# Reading a nanobody interface through its mutations

The target was an HMA domain-containing protein from Cytophagales, and the sequence used may represent just one domain of it. The site on its surface spanned a helix, the loop leading into that helix and a nearby β-strand. The binder was a nanobody of 118 residues.

Target sequence: METLNFKTNLRSSEAILAVTQPLNAIDHIDGWNVDTDHPDRLLTVQTTDNRIAEQVKQAVAQAGYTAELVQPDA

Starting nanobody: EVQLVESGGGLVQPGGSLTLSCAASGSSFSNSILAWYRQAPGKKRELVAGIGSDGGTFYADSVKGRFTISRDNAKNSVYLQMNSLRAEDTAVYYCAVLDHYNYGKAHWGQGTLVTVSS

Predicted structure:
Amino acid sequence: METLNFKTNLRSSEAILAVTQPLNAIDHIDGWNVDTDHPDRLLTVQTTDNRIAEQVKQAVAQAGYTAELVQPDA
Amino acid sequence: EVQLVESGGGLVQPGGSLTLSCAASGSSFSNSILAWYRQAPGKKRELVAGIGSDGGTFYADSVKGRFTISRDNAKNSVYLQMNSLRAEDTAVYYCAVLDHYNYGKAHWGQGTLVTVSS
């Protein structure tokens, strides 16, 4: 189980809802959430396969928003 | 725990209107993203409309301009006004509360059937 963090522009519930179906379609995601209180609106993704980072970026882009992978930290 | 009770489903003619209601118990409703999903026979469950605690709304392209989601936090209720109904809207409609820590999970109601048929 690994955690991927992305900087996003997901500032509102509308934005979170817009990315929900594209993100839920990605295999190997165990869970995800967005911390809208964080300045970078961090999207946190729990995964068994850390190679899905590009799929996450593409899913967010498909909904009209952006995500940028942050280097892993504890 | 959150308990969800949907109502308002039924049989309606094409072009008709229905209002779906969902009542929830628990204070998490006011801080939660609420949604309506639907599942037609042989299809995947799909997001129809959603509304956040900040009032932000989302609609699937197939329902934009015809459906309106709203919430009444004092009554712990969410509503879906469905106008200009089409046969393609026939489905079981589910009220959902998205899990605060995992938006990939939802707490679902039992569903209410909407049938659009002449």

Every structure and every change in binding described here was computed, with nothing measured at the bench. Each design was made from the best one so far, called the baseline, and compared with it. Residues are numbered sequentially along each chain, without an antibody numbering scheme.

## 1. N102→I

With N102→I, the nanobody was predicted to rank below the baseline as a binder. In the starting design, N102 in CDR3 hydrogen-bonded to the backbone of target D30 and W32 and rested against G31 between them. Isoleucine has no polar side-chain atoms to make those bonds, which may explain the loss, although the variant could not be placed reliably on the target.

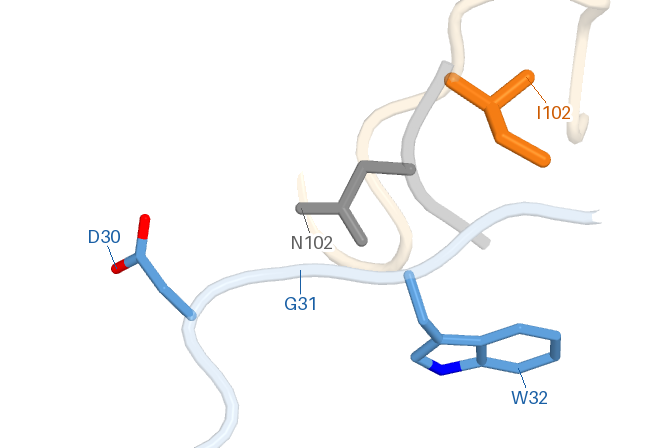
N102→I laid onto the earlier design's pose, with the old side chain in gray, the new one in orange and target D30, G31 and W32 in blue. The close-ups each come from a single predicted structure, whose polar contacts are dashed; only those that persist from model to model count as bonds in the text.

## 2. N102→Y + G104→A

Predicted engagement of the target waned with N102→Y + G104→A. A bulky ring replaced the small amide that had bonded to the target's strand, while alanine added a methyl group where CDR3's G104 had grazed target N24 and W32. The resulting pose was uncertain, and the effects of the two mutations could not be separated.

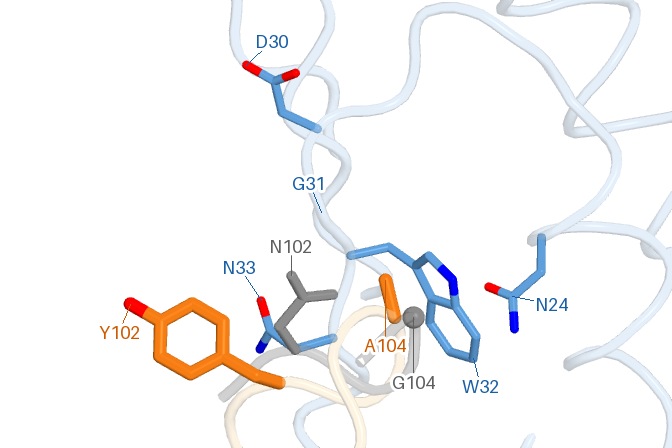
N102→Y + G104→A beside target N24 and D30 through N33.

## 3. I33→Q + D54→H

The I33→Q + D54→H variant was expected to bind far less tightly than the baseline. I33 in CDR1 had nestled against S13, I16 and L17 on the target helix, and D54 in CDR2 had hydrogen-bonded to both the backbone and side chain of target S13. No dependable pose emerged. Making a hydrophobic contact polar and swapping a carboxylate for a ring could each have contributed.

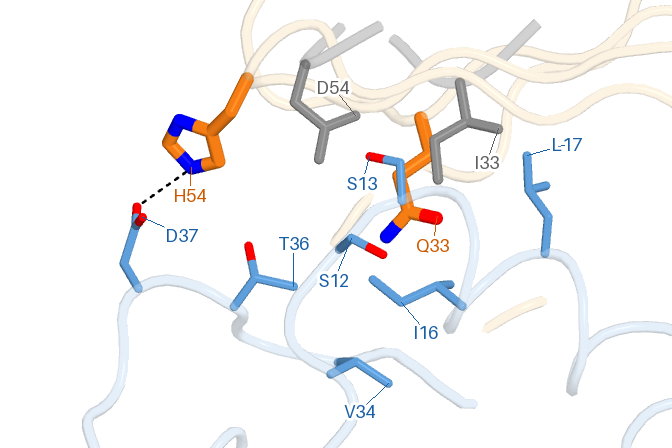
I33→Q + D54→H with target residues including S13, I16 and L17.

## 4. S53→N + N102→H

The S53→N + N102→H variant was predicted to lose affinity. S53 in CDR2 had only brushed target S13, whereas N102 had bonded to the target's strand. Histidine can form hydrogen bonds, but perhaps not with the geometry of asparagine. That reading is tentative, since two residues changed and the new contacts could not be established.

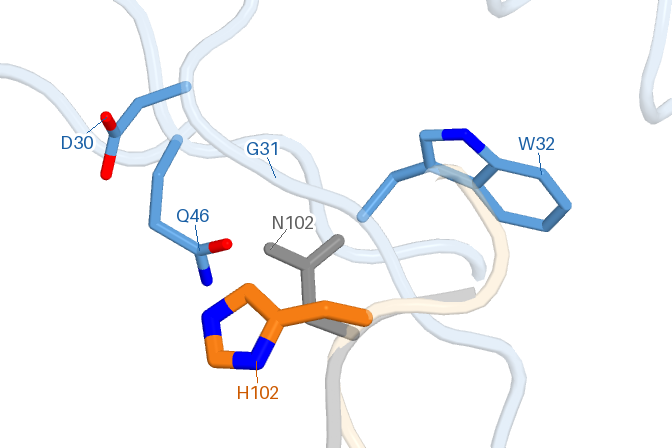
The N102→H mutation near target D30, G31, W32 and Q46.

## 5. Y101→S + Y103→P

For modelled binding, Y101→S + Y103→P was strongly unfavorable. In the baseline's CDR3, the backbone of Y101 bonded to target N33. Y103 lay against target I16, W32, N33 and V34 and shared a backbone-to-backbone hydrogen bond with W32. Proline lacks both an aromatic ring and a backbone NH, making it a plausible culprit, but it was not tried alone and the variant's placement was unclear.

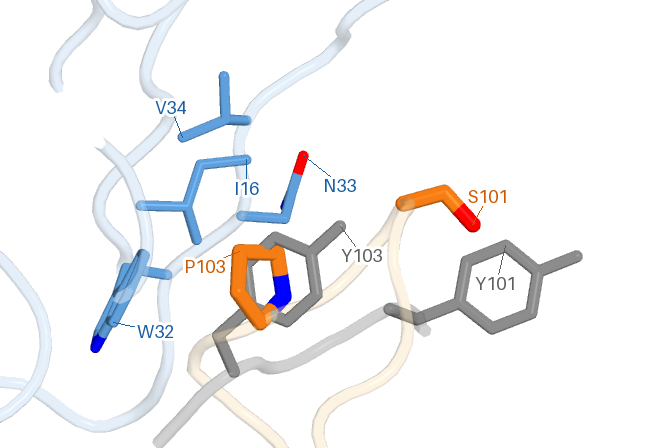
Y101→S + Y103→P with target I16, W32, N33 and V34.

## 6. F58→Y

Against the baseline, F58→Y came out stronger in predicted binding. This CDR2 ring sat on L17 and A18 of the target helix both before and after gaining its hydroxyl. Over in CDR3, the backbone of H100 picked up a hydrogen bond to target N33. The benefit may therefore have come from a small adjustment of the wider interface, as the local contacts did not explain it. This design became the baseline.

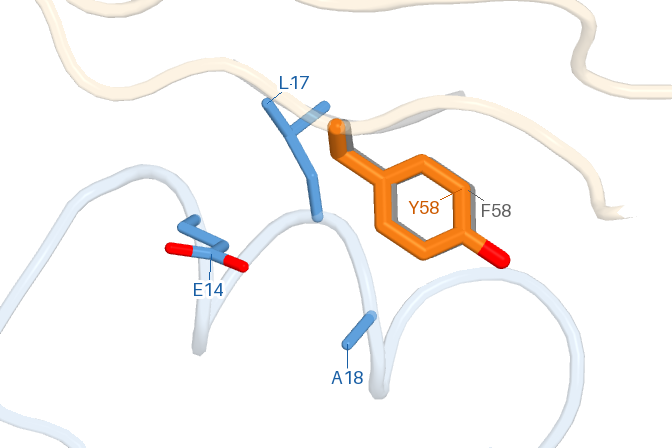
F58→Y beside target E14, L17 and A18.

## 7. H100→S + G104→A

With H100→S + G104→A, the nanobody ranked above the baseline as a predicted binder. Serine kept the backbone hydrogen bond from position 100 to target N33. Alanine extended the light contact at position 104 from target N24 and W32 to include D30 and G31. Its methyl may have filled a little space or steadied CDR3, though neither mutation can take the credit alone. Both were carried forward alongside Y58.

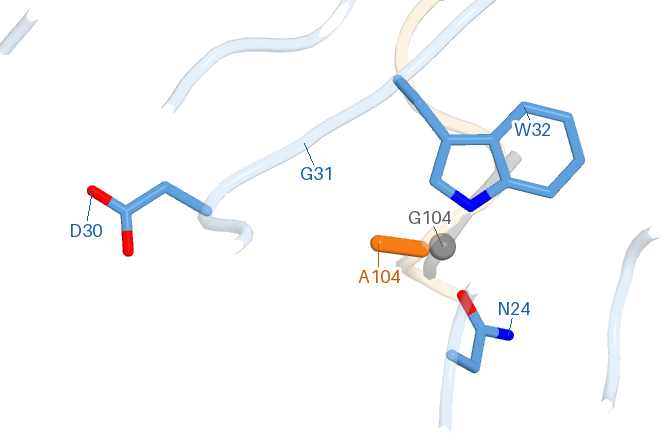
The G104→A mutation with target N24, D30, G31 and W32.

## 8. S32→N

Modelled engagement of the target was essentially unchanged by S32→N. Neither serine nor asparagine at this CDR1 position made lasting contact with the target, so exchanging one small polar group for another probably had little to disturb. The baseline kept S32.

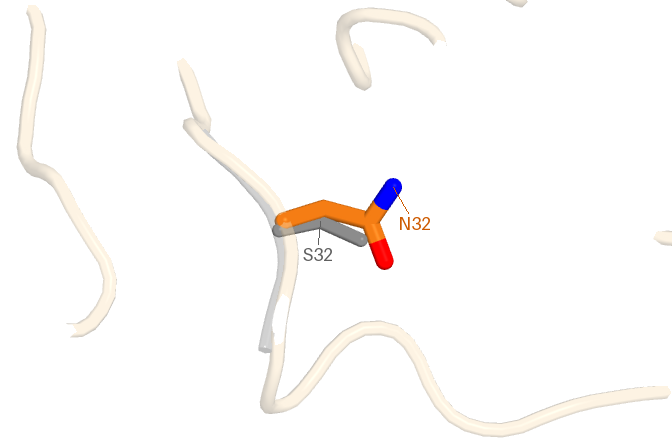
S32→N, with no target residue close enough to draw.

## 9. D54→T

The D54→T variant was expected to hold the target less tightly than the baseline. Both hydrogen bonds to target S13 disappeared, and threonine found no steady partner. The nanobody's I33 gained contact with S13, evidently without making up the difference. Target S13 lies at the start of the helix, where exposed backbone NH groups often favor a carboxylate such as aspartate's.

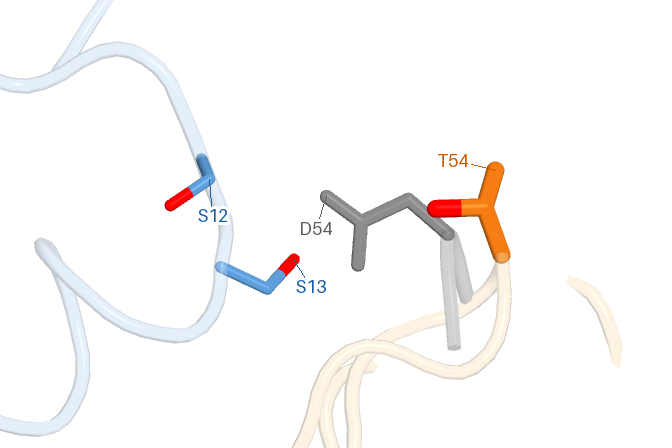
D54→T near target S12 and S13.

## 10. D54→S

The D54→S variant lost predicted affinity. As with threonine, the bonds to target S13 vanished while the nanobody's I33 settled against that residue. Because serine is unbranched, threonine's branching was unlikely to be the main problem. Both hydroxyl side chains more probably lacked the reach or charge of aspartate.

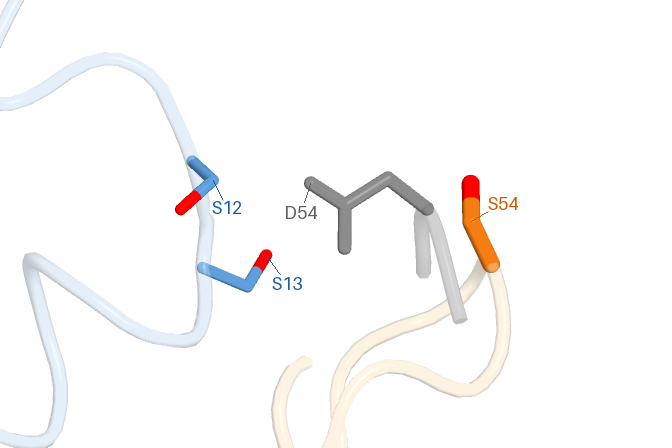
D54→S near target S12 and S13.

## 11. S100→H + A104→L

The computed effect of S100→H + A104→L on binding was highly unfavorable. Position 100 lost its backbone bond to target N33, and leucine pressed against target N24, D30 and G31, which alanine had only skimmed. Histidine had been able to make the N33 bond in design 6, so the larger leucine may have displaced the loop. The paired change left that unproven.

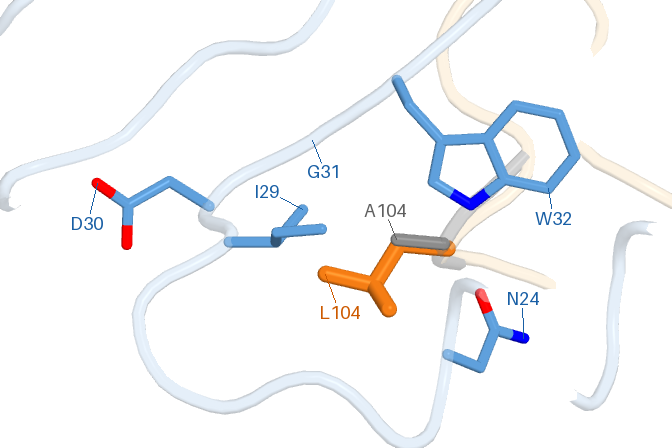
The A104→L mutation among target N24, I29, D30, G31 and W32.

## 12. I33→M

Compared with the baseline, I33→M was predicted to be a far weaker binder. Methionine retained isoleucine's contacts with target I16 and L17 and even added S13, so the contacts alone did not account for the drop. Compact, branched isoleucine may fit this patch of helix better than a longer chain that must give up flexibility to bind.

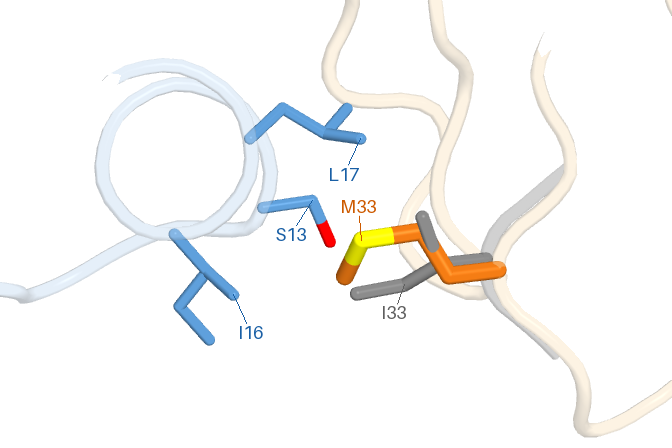
I33→M against target S13, I16 and L17.

## 13. G52→T

G52→T put the nanobody far below the baseline in predicted binding. Glycine in CDR2 had scarcely reached target S13, while threonine sat directly against it. D54 lost its bond to the S13 backbone, and framework residue L47 lost both its backbone hydrogen bond and its packing with target Q21. A new bond from the backbone of Y103 to target N24 did not compensate. Such scattered changes suggest that the added bulk shifted the whole nanobody.

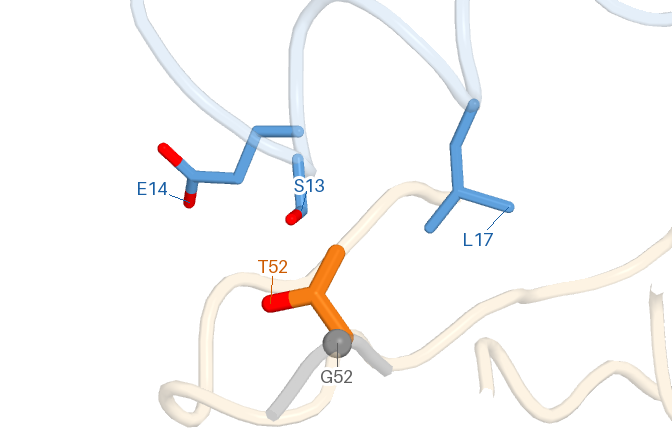
G52→T beside target S13, E14 and L17.

## 14. S100→R

Computed engagement of the target weakened with S100→R. The backbone hydrogen bond to target N33 survived, leaving no obvious explanation in the contacts. A long, charged side chain may have suited the conformation of CDR3 less well than serine did.

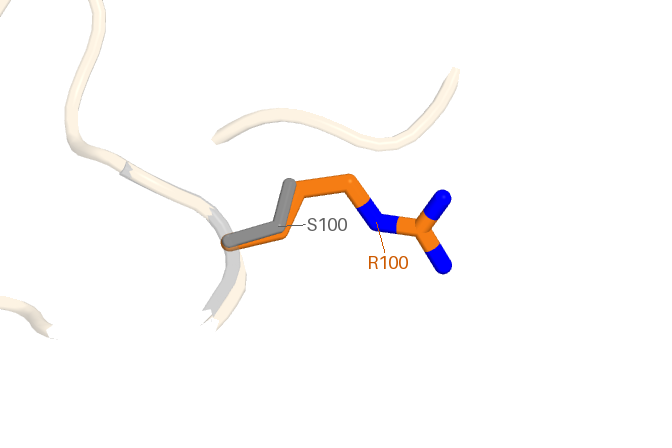
S100→R, with no target residue near enough to be shown.

## 15. T57→K + Y101→V

The T57→K + Y101→V variant was expected to bind about as well as the baseline. Position 57 in CDR2 stayed in glancing contact with target E14, and lysine formed no evident salt bridge with it. Valine preserved the bond from position 101 to target N33, as might be expected of a bond made by the backbone. The tyrosine ring seemed dispensable in this pairing, but neither mutation was kept.

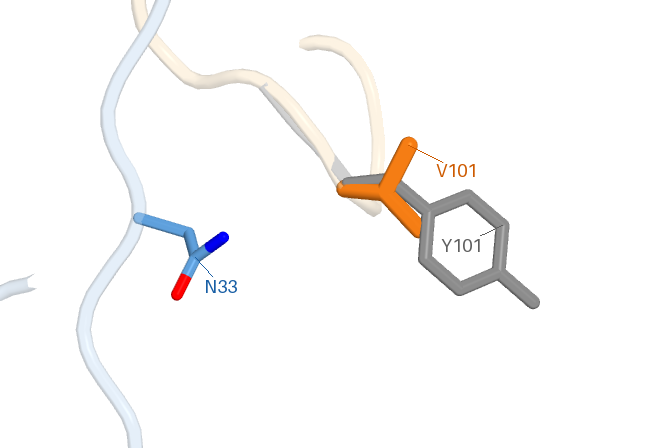
The Y101→V mutation beside target N33.

## 16. T57→A + A104→P

A large loss of affinity was predicted for T57→A + A104→P. Position 57 still just grazed target E14, while proline leaned on target G31 and W32. Nearby, S100 lost its bond to target N33 and N102 lost its packing against G31, although I33 gained contact with target S13. The losses clustered in CDR3, hinting that proline distorted the loop, but a contribution from T57→A could not be excluded.

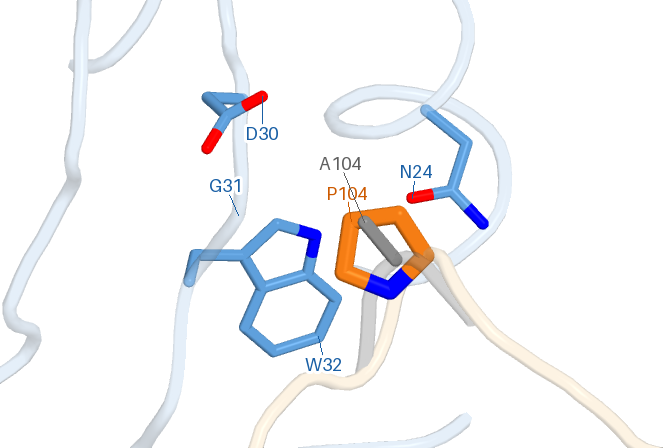
The A104→P mutation with target N24, D30, G31 and W32.

## 17. Y58→M

Y58→M was unfavorable for predicted binding. Tyrosine had covered both L17 and A18 on the target, whereas methionine reached only L17. Phenylalanine had also spanned the pair, suggesting that a broad aromatic ring suited this stretch of helix better than a narrow chain.

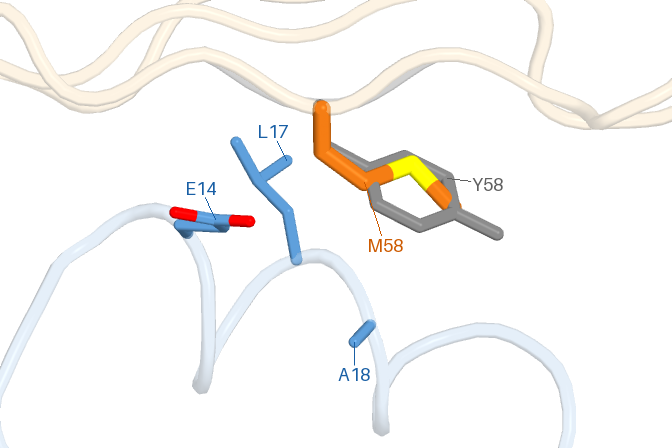
Y58→M beside target E14, L17 and A18.

## 18. F29→I

Set against the baseline, F29→I gave stronger predicted binding. Neither residue at this CDR1 position was in steady contact with the target, so the interface offered no direct explanation. Isoleucine may have changed how the loop sat against the rest of the nanobody. The mutation was kept.

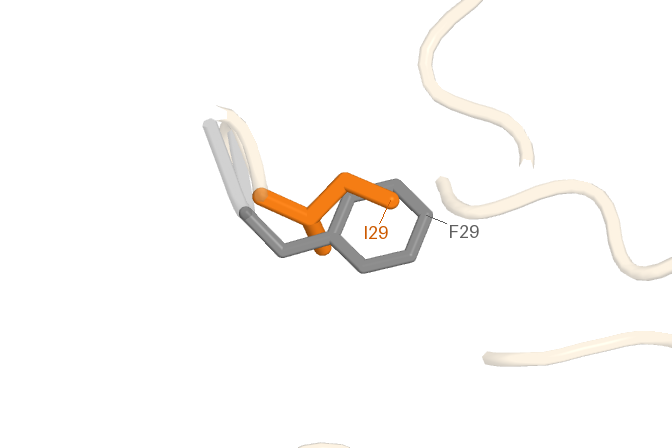
F29→I, with no target residue within drawing range.

## The best design

Design 18 was the best overall and ranked far above the starting nanobody in predicted binding. It carried F29→I + F58→Y + H100→S + G104→A, and its interface was modelled with confidence.

Final nanobody: EVQLVESGGGLVQPGGSLTLSCAASGSSISNSILAWYRQAPGKKRELVAGIGSDGGTYYADSVKGRFTISRDNAKNSVYLQMNSLRAEDTAVYYCAVLDSYNYAKAHWGQGTLVTVSS

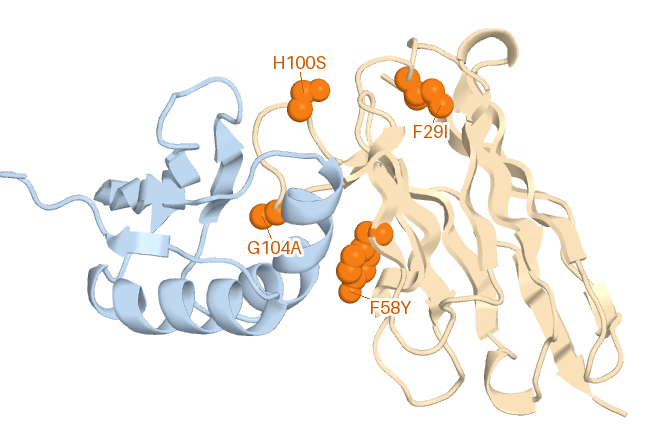
The final complex, with the target in pale blue, the nanobody in pale orange and the side chains that differ from the start as orange spheres.

## What this target wants from a binder

Along the target helix, the predictions favor a compact hydrophobic isoleucine at nanobody position 33 against I16 and L17, and an aromatic ring at 58, preferably tyrosine, across L17 and A18. They favor aspartate at 54 to bond with target S13, and glycine at 52, probably to leave room beside it. Framework L47 adds contact with target Q21, although it was never varied.

Along the target strand, the favored interface relies heavily on backbone hydrogen bonds. The nanobody's N102 reaches the backbone of target D30 and W32, while Y103 pairs with W32 and lies against I16, W32 and N33. Positions 100 and 101 offer their own backbones to target N33. Small residues at 100 and 104, serine and alanine, did best as a pair, and away from the interface isoleucine was preferred to phenylalanine at 29.

The predictions argue against replacing N102, putting a short hydroxyl side chain at 54, adding bulk at 52, or using methionine at 33 or 58 or arginine at 100. Proline at 103 or 104 and leucine at 104 also look risky, though each was tried only with a second mutation. Several designs that made closer contact at the mutated position ranked far lower, so the safer course appears to be preserving the fit and hydrogen bonds that let the nanobody meet helix and strand together.